Student: Which surface of the target does this binder cover?

Tutor: A mostly helical face of a TetR family transcriptional regulator from Actinomycetes, with a hydrophobic middle and arginines around its rim. Every structure and binding outcome here is computed, and none is measured.

Student: The target sequence is: MMRTRAMVVQTAADLLLERGVAAVTIEAVVQRSGVARSTIYRHWPTRGDVVAAAFTHLMPPSHEPPERGDVRQRLRAVVLPKAEEMSSHQYVALLPSLLNEAARDPELRKVHAQFVNLQQAPLSRVLTEAIDAGELPENLDVDEACAELLGPVLFLRVIIGRQIDPGFAPRLIDAFVSRHGAKGN

The starting minibinder, 69 residues long, is: SMSLSQFINQLQFLLKLFLAFVRFVIDDAEDRADDDDGDDARRRAADEISEAKRHFIAYAMRLIEDYLS

The binder's Phe24, in helix 1, rests against the target's Phe168, Arg171, Leu172 and Ala175. Does Phe24 to Tyr help or hurt?

Tutor: It hurts predicted binding badly. Tyrosine hydrogen-bonds to Arg171 but loses Ala175. Fitting a hydroxyl into this largely nonpolar spot may cost more than the bond repays.

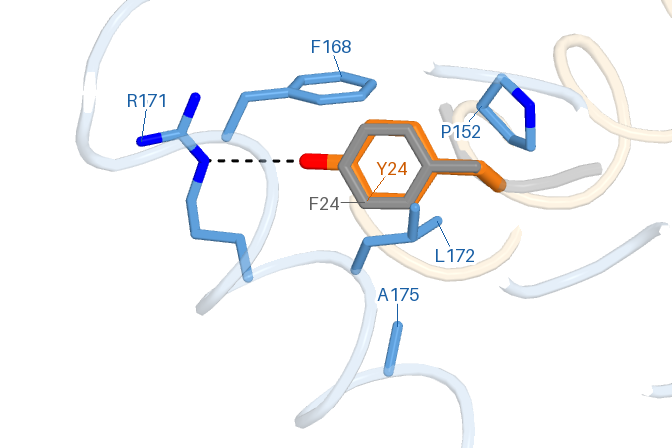
Phe24 to Tyr, with the old side chain gray, the new one orange, and target residues including Phe168, Arg171 and Leu172 blue. These views use one predicted model apiece and draw its polar contacts as dashes; the description keeps to bonds found in a majority of the models.

Student: Ala52, in binder helix 2, touches the target's Phe155. Does the Ala52 to Val mutant hold on as well?

Tutor: No, it is predicted to hold far less well. Valine also reaches the target's Ile160, but the binder shifts, suggesting too little room for a branched side chain.

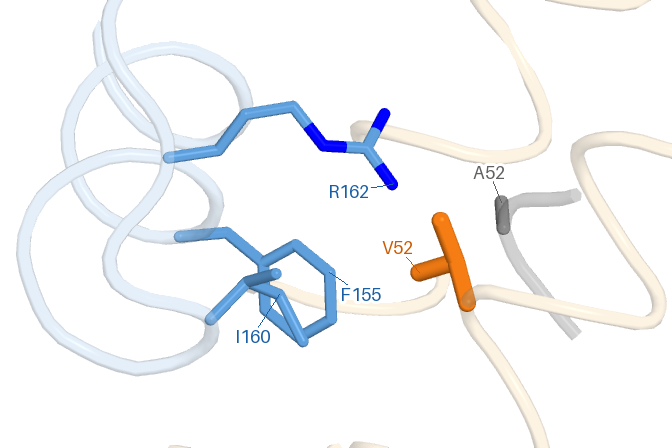
Ala52 to Val beside target Phe155, Ile160 and Arg162.

Student: The binder's Phe18 meets the same Phe155 from helix 1. I need something at least as good as the start. Does Phe18 to Arg clear that bar?

Tutor: No, the prediction falls far short. Arginine still touches Phe155, but a charged group is probably a poor substitute for an aromatic partner.

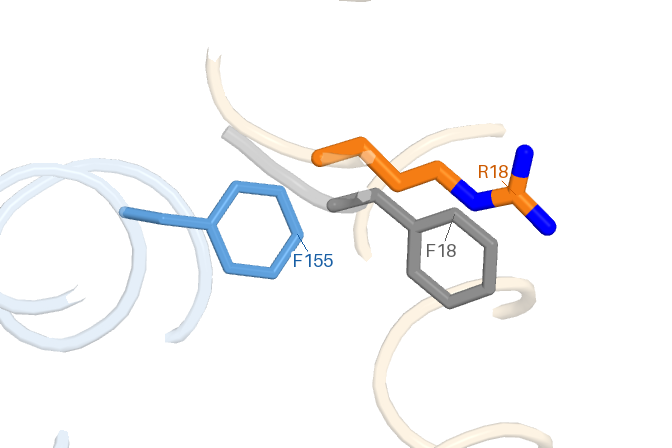
Phe18 to Arg beside target Phe155.

Student: The binder's Leu17 lies against target Gly151, Leu154 and Phe155. Would I regret ordering Leu17 to Tyr?

Tutor: Probably; modelled binding gets worse. Tyrosine keeps those neighbours and adds the target's Ala147, but the binder moves. The longer, polar-tipped ring may not fit where the helices run close together.

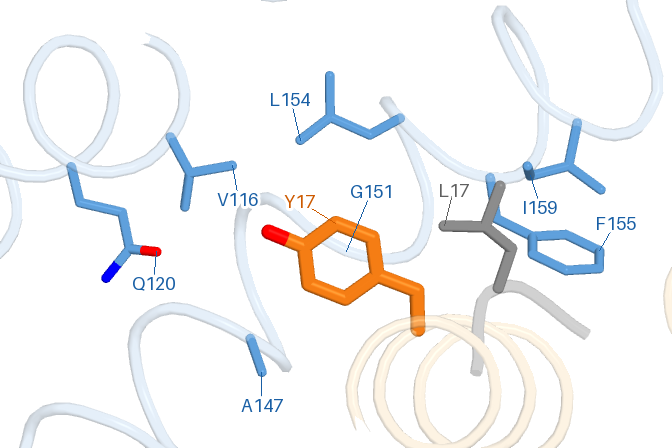
Leu17 to Tyr with target Ala147, Gly151, Leu154 and Phe155.

Student: The binder's Phe21 nestles among target Pro152, Phe155, Leu156 and Phe168. Does Phe21 to Trp help or hurt?

Tutor: It hurts greatly in the prediction. Tryptophan touches the same residues, so the contacts don't explain the drop. The pocket may simply fit phenylalanine's shape better.

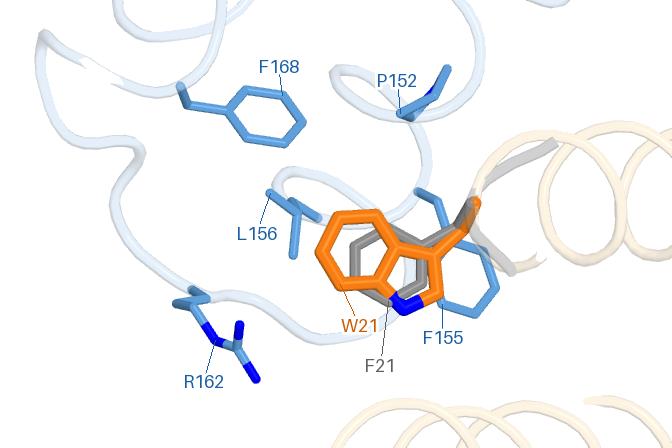
Phe21 to Trp among target Pro152, Phe155, Leu156 and Phe168.

Student: Glu48, in binder helix 2, forms a salt bridge with the target's Arg162. Is the grip as good with Glu48 to Leu?

Tutor: Yes, the predicted grip is about the same. Leucine leans on Arg162, and the binder shifts, pairing its Lys16 with the target's Glu144, which may offset the lost bridge. The start remains the best design so far.

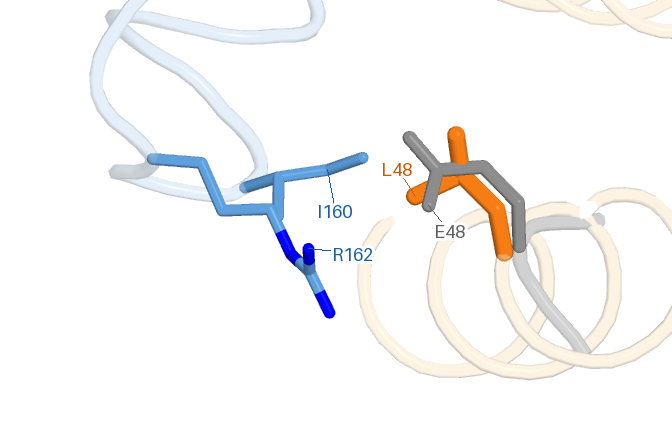
Glu48 to Leu near target Ile160 and Arg162, with the old binder laid onto the new pose.

Student: Asp31, late in binder helix 1, hydrogen-bonds to the target's Ser178. Does Asp31 to Arg measure up to the start?

Tutor: Yes, and it surpasses it in predicted binding. Arginine lies against the target's Asp174, while the binder's Gln10 gains contact with target Pro96 and a hydrogen bond to Asn100. A positive charge probably suits the neighbourhood of Asp174 better than a negative one. This mutation is carried forward.

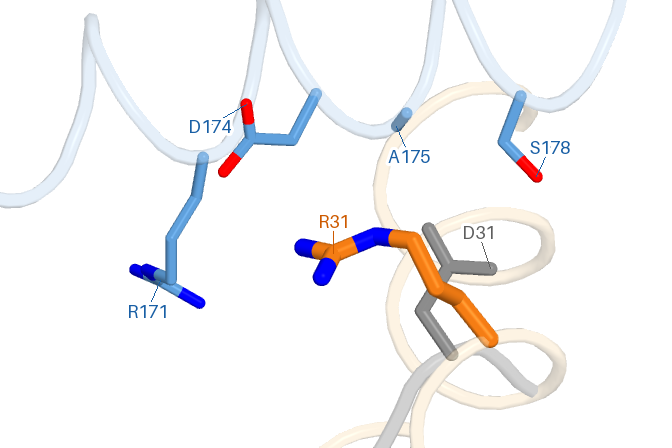
Asp31 to Arg near target Arg171, Asp174 and Ser178.

Student: The binder's Phe21 sits in its hydrophobic pocket, and its Asp28 forms a salt bridge with target Arg171. Would I regret adding Phe21 to Met with Asp28 to Gln?

Tutor: Probably; computed binding gets far worse. Methionine keeps the pocket's contacts, glutamine touches Arg171 without the bridge, and the binder shifts. Losing the ring, the charge or both could be responsible.

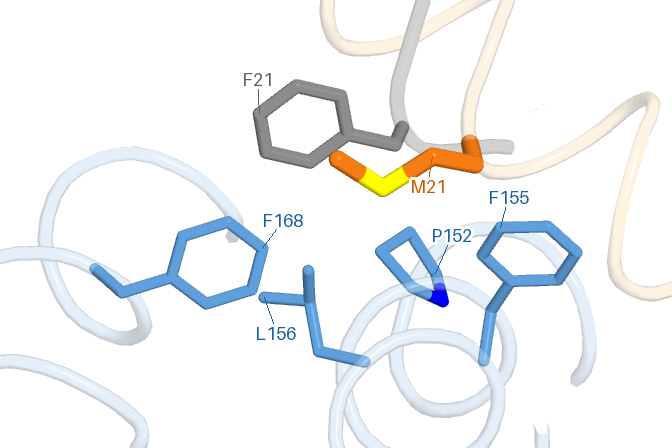
Phe21 to Met among target Pro152, Phe155, Leu156 and Phe168.

Student: In the best design so far, Asp28 pairs with target Arg171, while Glu48 has no lasting target partner. Does Asp28 to Ser with Glu48 to Arg help or hurt?

Tutor: The pair hurts predicted binding severely. Serine loses hold of the target, arginine only grazes the target's Phe168, and the binder moves. Removing acids and adding a base near target arginines may be unfavorable, but neither mutation can be blamed alone.

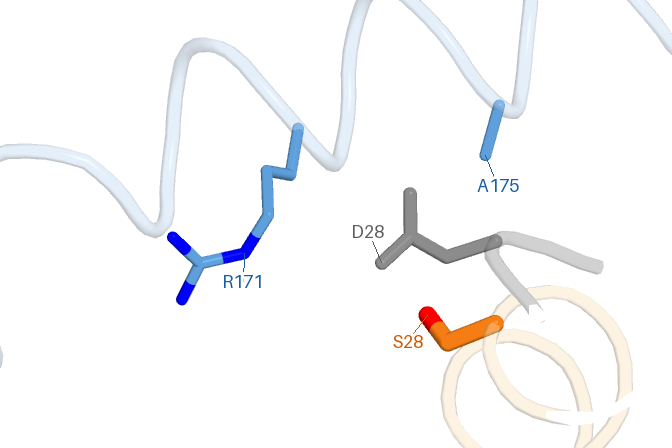
Asp28 to Ser near target Arg171 and Ala175.

Student: The binder's Gln10 hydrogen-bonds to the target's Asn100 and Pro96 backbone. Does the Gln10 to Phe mutant hold on as well?

Tutor: Yes, about as well, by prediction. The binder repositions, and the ring meets target Leu99, Ala102, Ala103 and Arg109. New packing may compensate for the lost hydrogen bonds, but the mutation isn't kept.

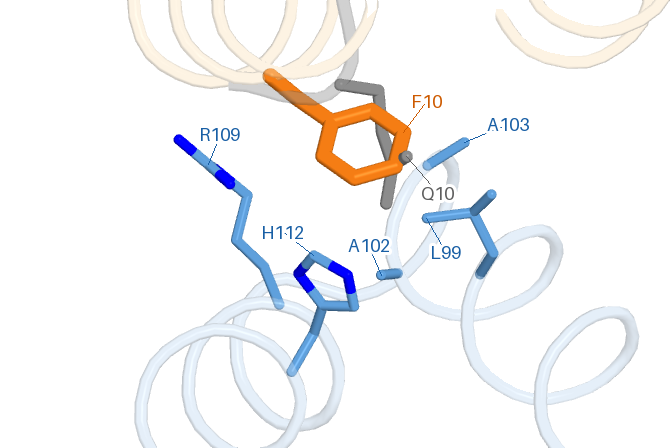
Gln10 to Phe near target Leu99, Ala102, Ala103 and Arg109, with the old binder laid onto the new pose.

Student: Glu51, in binder helix 2, makes a salt bridge with target Arg162. Is Glu51 to Asp at least as good as the best design so far?

Tutor: Yes, it roughly matches it in predicted binding, without replacing it. The shorter acid still reaches Arg162, so exact length seems unimportant here.

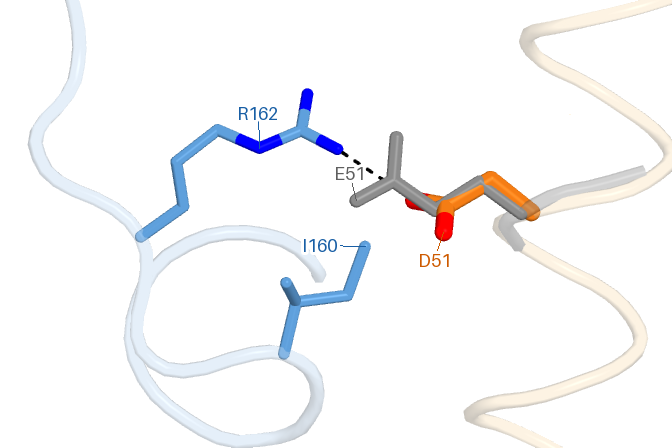
Glu51 to Asp beside target Ile160 and Arg162.

Student: Gln6, early in binder helix 1, hydrogen-bonds to the target's Asn100 backbone and touches Ala103 and Arg104. Would I regret ordering Gln6 to Gly?

Tutor: Not really; expected binding is about unchanged. Glycine only brushes target Ala103 and Arg109, and nearby contacts rearrange. The hydrogen bond appears dispensable, though Gln6 stays.

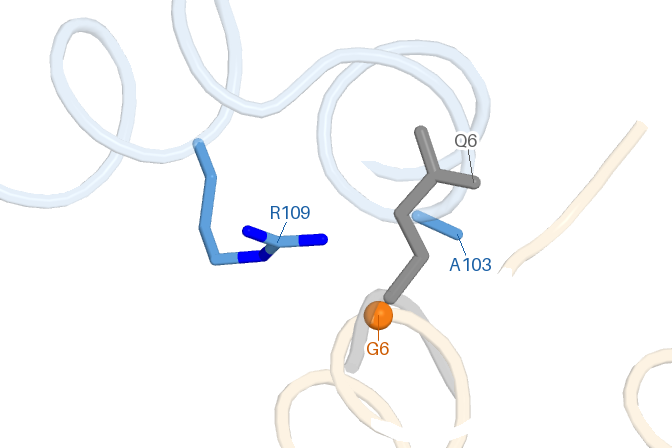
Gln6 to Gly near target Ala103 and Arg109, with the old binder laid onto the new pose.

Student: The binder's Phe24 still sits against target Phe168, Arg171, Leu172 and Ala175. Does Phe24 to Gln help or hurt?

Tutor: It hurts modelled binding sharply. Glutamine retains only Phe168 and Leu172, and the binder shifts. Together with the tyrosine mutant, this suggests the site prefers a wholly nonpolar ring.

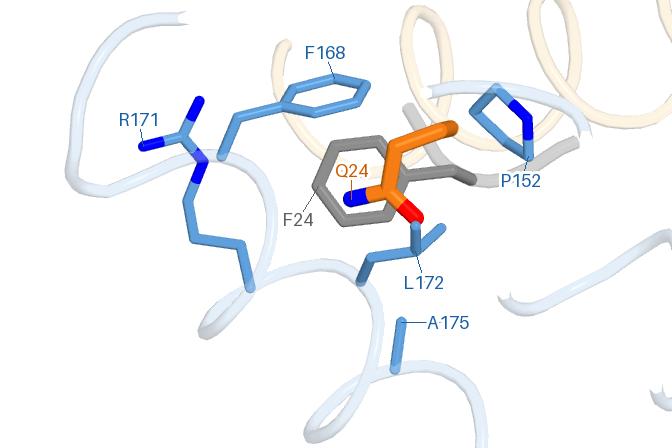
Phe24 to Gln with target Phe168, Arg171, Leu172 and Ala175.

Student: Back at the binder's Gln6, beside target Asn100, Ala103 and Arg104, does Gln6 to Lys preserve the hold?

Tutor: No, it is predicted to hold less well. Lysine touches Asn100 and Ala103 without the backbone bond, and the binder's Gln10 loses contacts too. Since glycine is tolerated, repulsion from nearby Arg104 is the likelier cause.

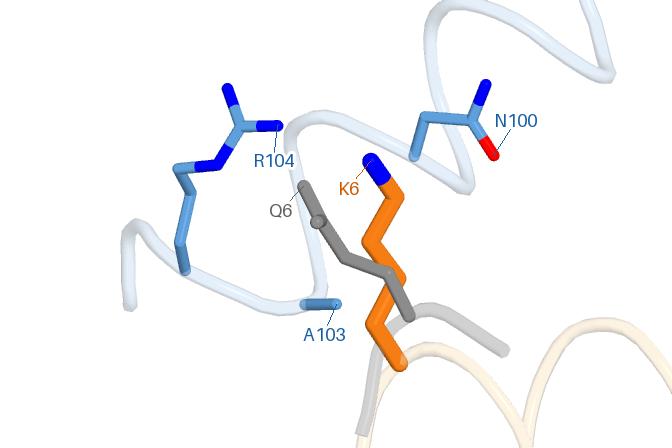
Gln6 to Lys beside target Asn100, Ala103 and Arg104.

Student: The binder's Asn9 and Phe13 both touch target Leu99, and Phe13 also meets Val158. Does Asn9 to Ala with Phe13 to Trp clear the bar of the best design so far?

Tutor: Yes, and predicted binding surpasses it. Alanine keeps Leu99, while tryptophan keeps both neighbours and adds target Leu95 and Pro96. The broader ring plausibly covers more hydrophobic surface, though either mutation could contribute. Both are carried forward.

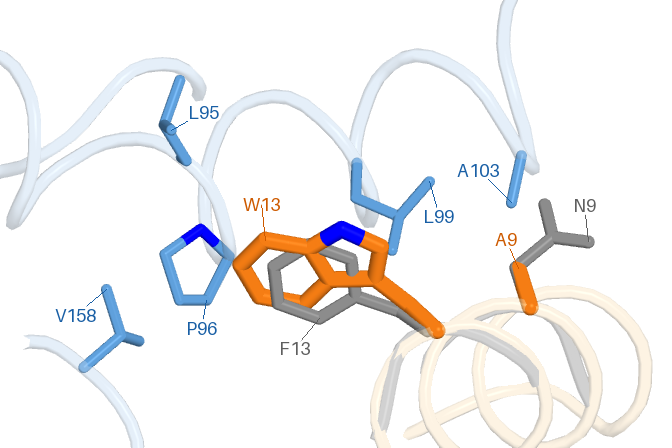
Phe13 to Trp and Asn9 to Ala with target Leu95, Pro96, Leu99 and Val158.

Student: The binder's Phe21 reaches target Phe168 in its pocket, and its Asp27 forms a salt bridge with target Arg179. Would I regret Phe21 to Leu with Asp27 to Met?

Tutor: Probably; predicted binding gets worse. Leucine keeps target Pro152, Phe155 and Leu156 but loses Phe168, and methionine lies against Ala175 and Arg179 with no bridge. An underfilled pocket or the lost charge pair could explain it.

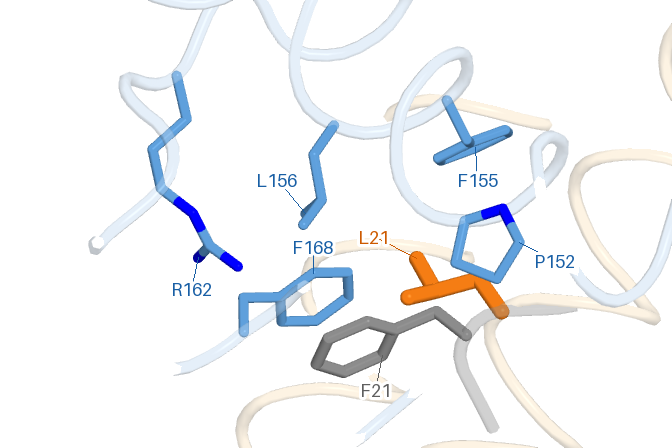
Phe21 to Leu with target Pro152, Phe155, Leu156 and Phe168.

Student: Which design comes out best overall?

Tutor: The one combining Asn9 to Ala, Phe13 to Trp and Asp31 to Arg. It is predicted to bind far better than the start, and its interface is modelled with confidence.

Its sequence is: SMSLSQFIAQLQWLLKLFLAFVRFVIDDAERRADDDDGDDARRRAADEISEAKRHFIAYAMRLIEDYLS

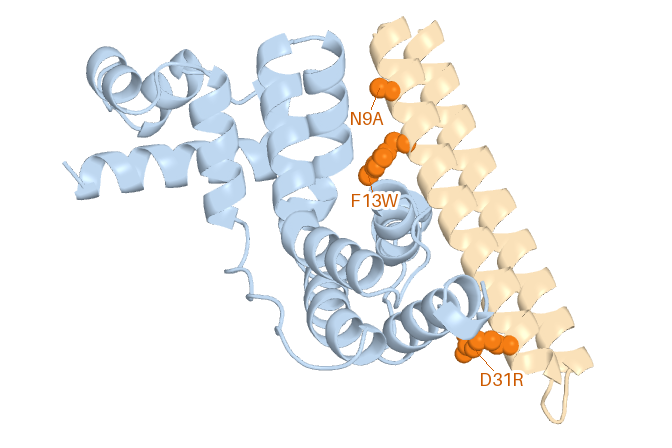
The final complex, with the target pale blue, the binder pale orange, and side chains that differ from the start as orange spheres.

Student: So what does this target want from a binder?

Tutor: The predictions favor a closely fitted hydrophobic core. The binder's Leu17, Phe18, Phe21 and Phe24 cover the target around Gly151, Phe155 and Phe168, with a small Ala52 alongside. Extra bulk or polarity is best avoided there, and no mutant replacing Phe21 does as well, though methionine and leucine appear only with other mutations.

The predicted gains lie toward the ends of helix 1: tryptophan at binder position 13 together with alanine at 9, over the target's Leu99 patch, and arginine at 31 beside the target's Asp174.

Keeping the binder's Asp27 and Asp28 opposite target Arg179 and Arg171 looks prudent, although neither is changed alone. Binder positions 6, 10, 48 and 51 tolerate some change, but avoid a positive charge at 6, next to the target's Arg104.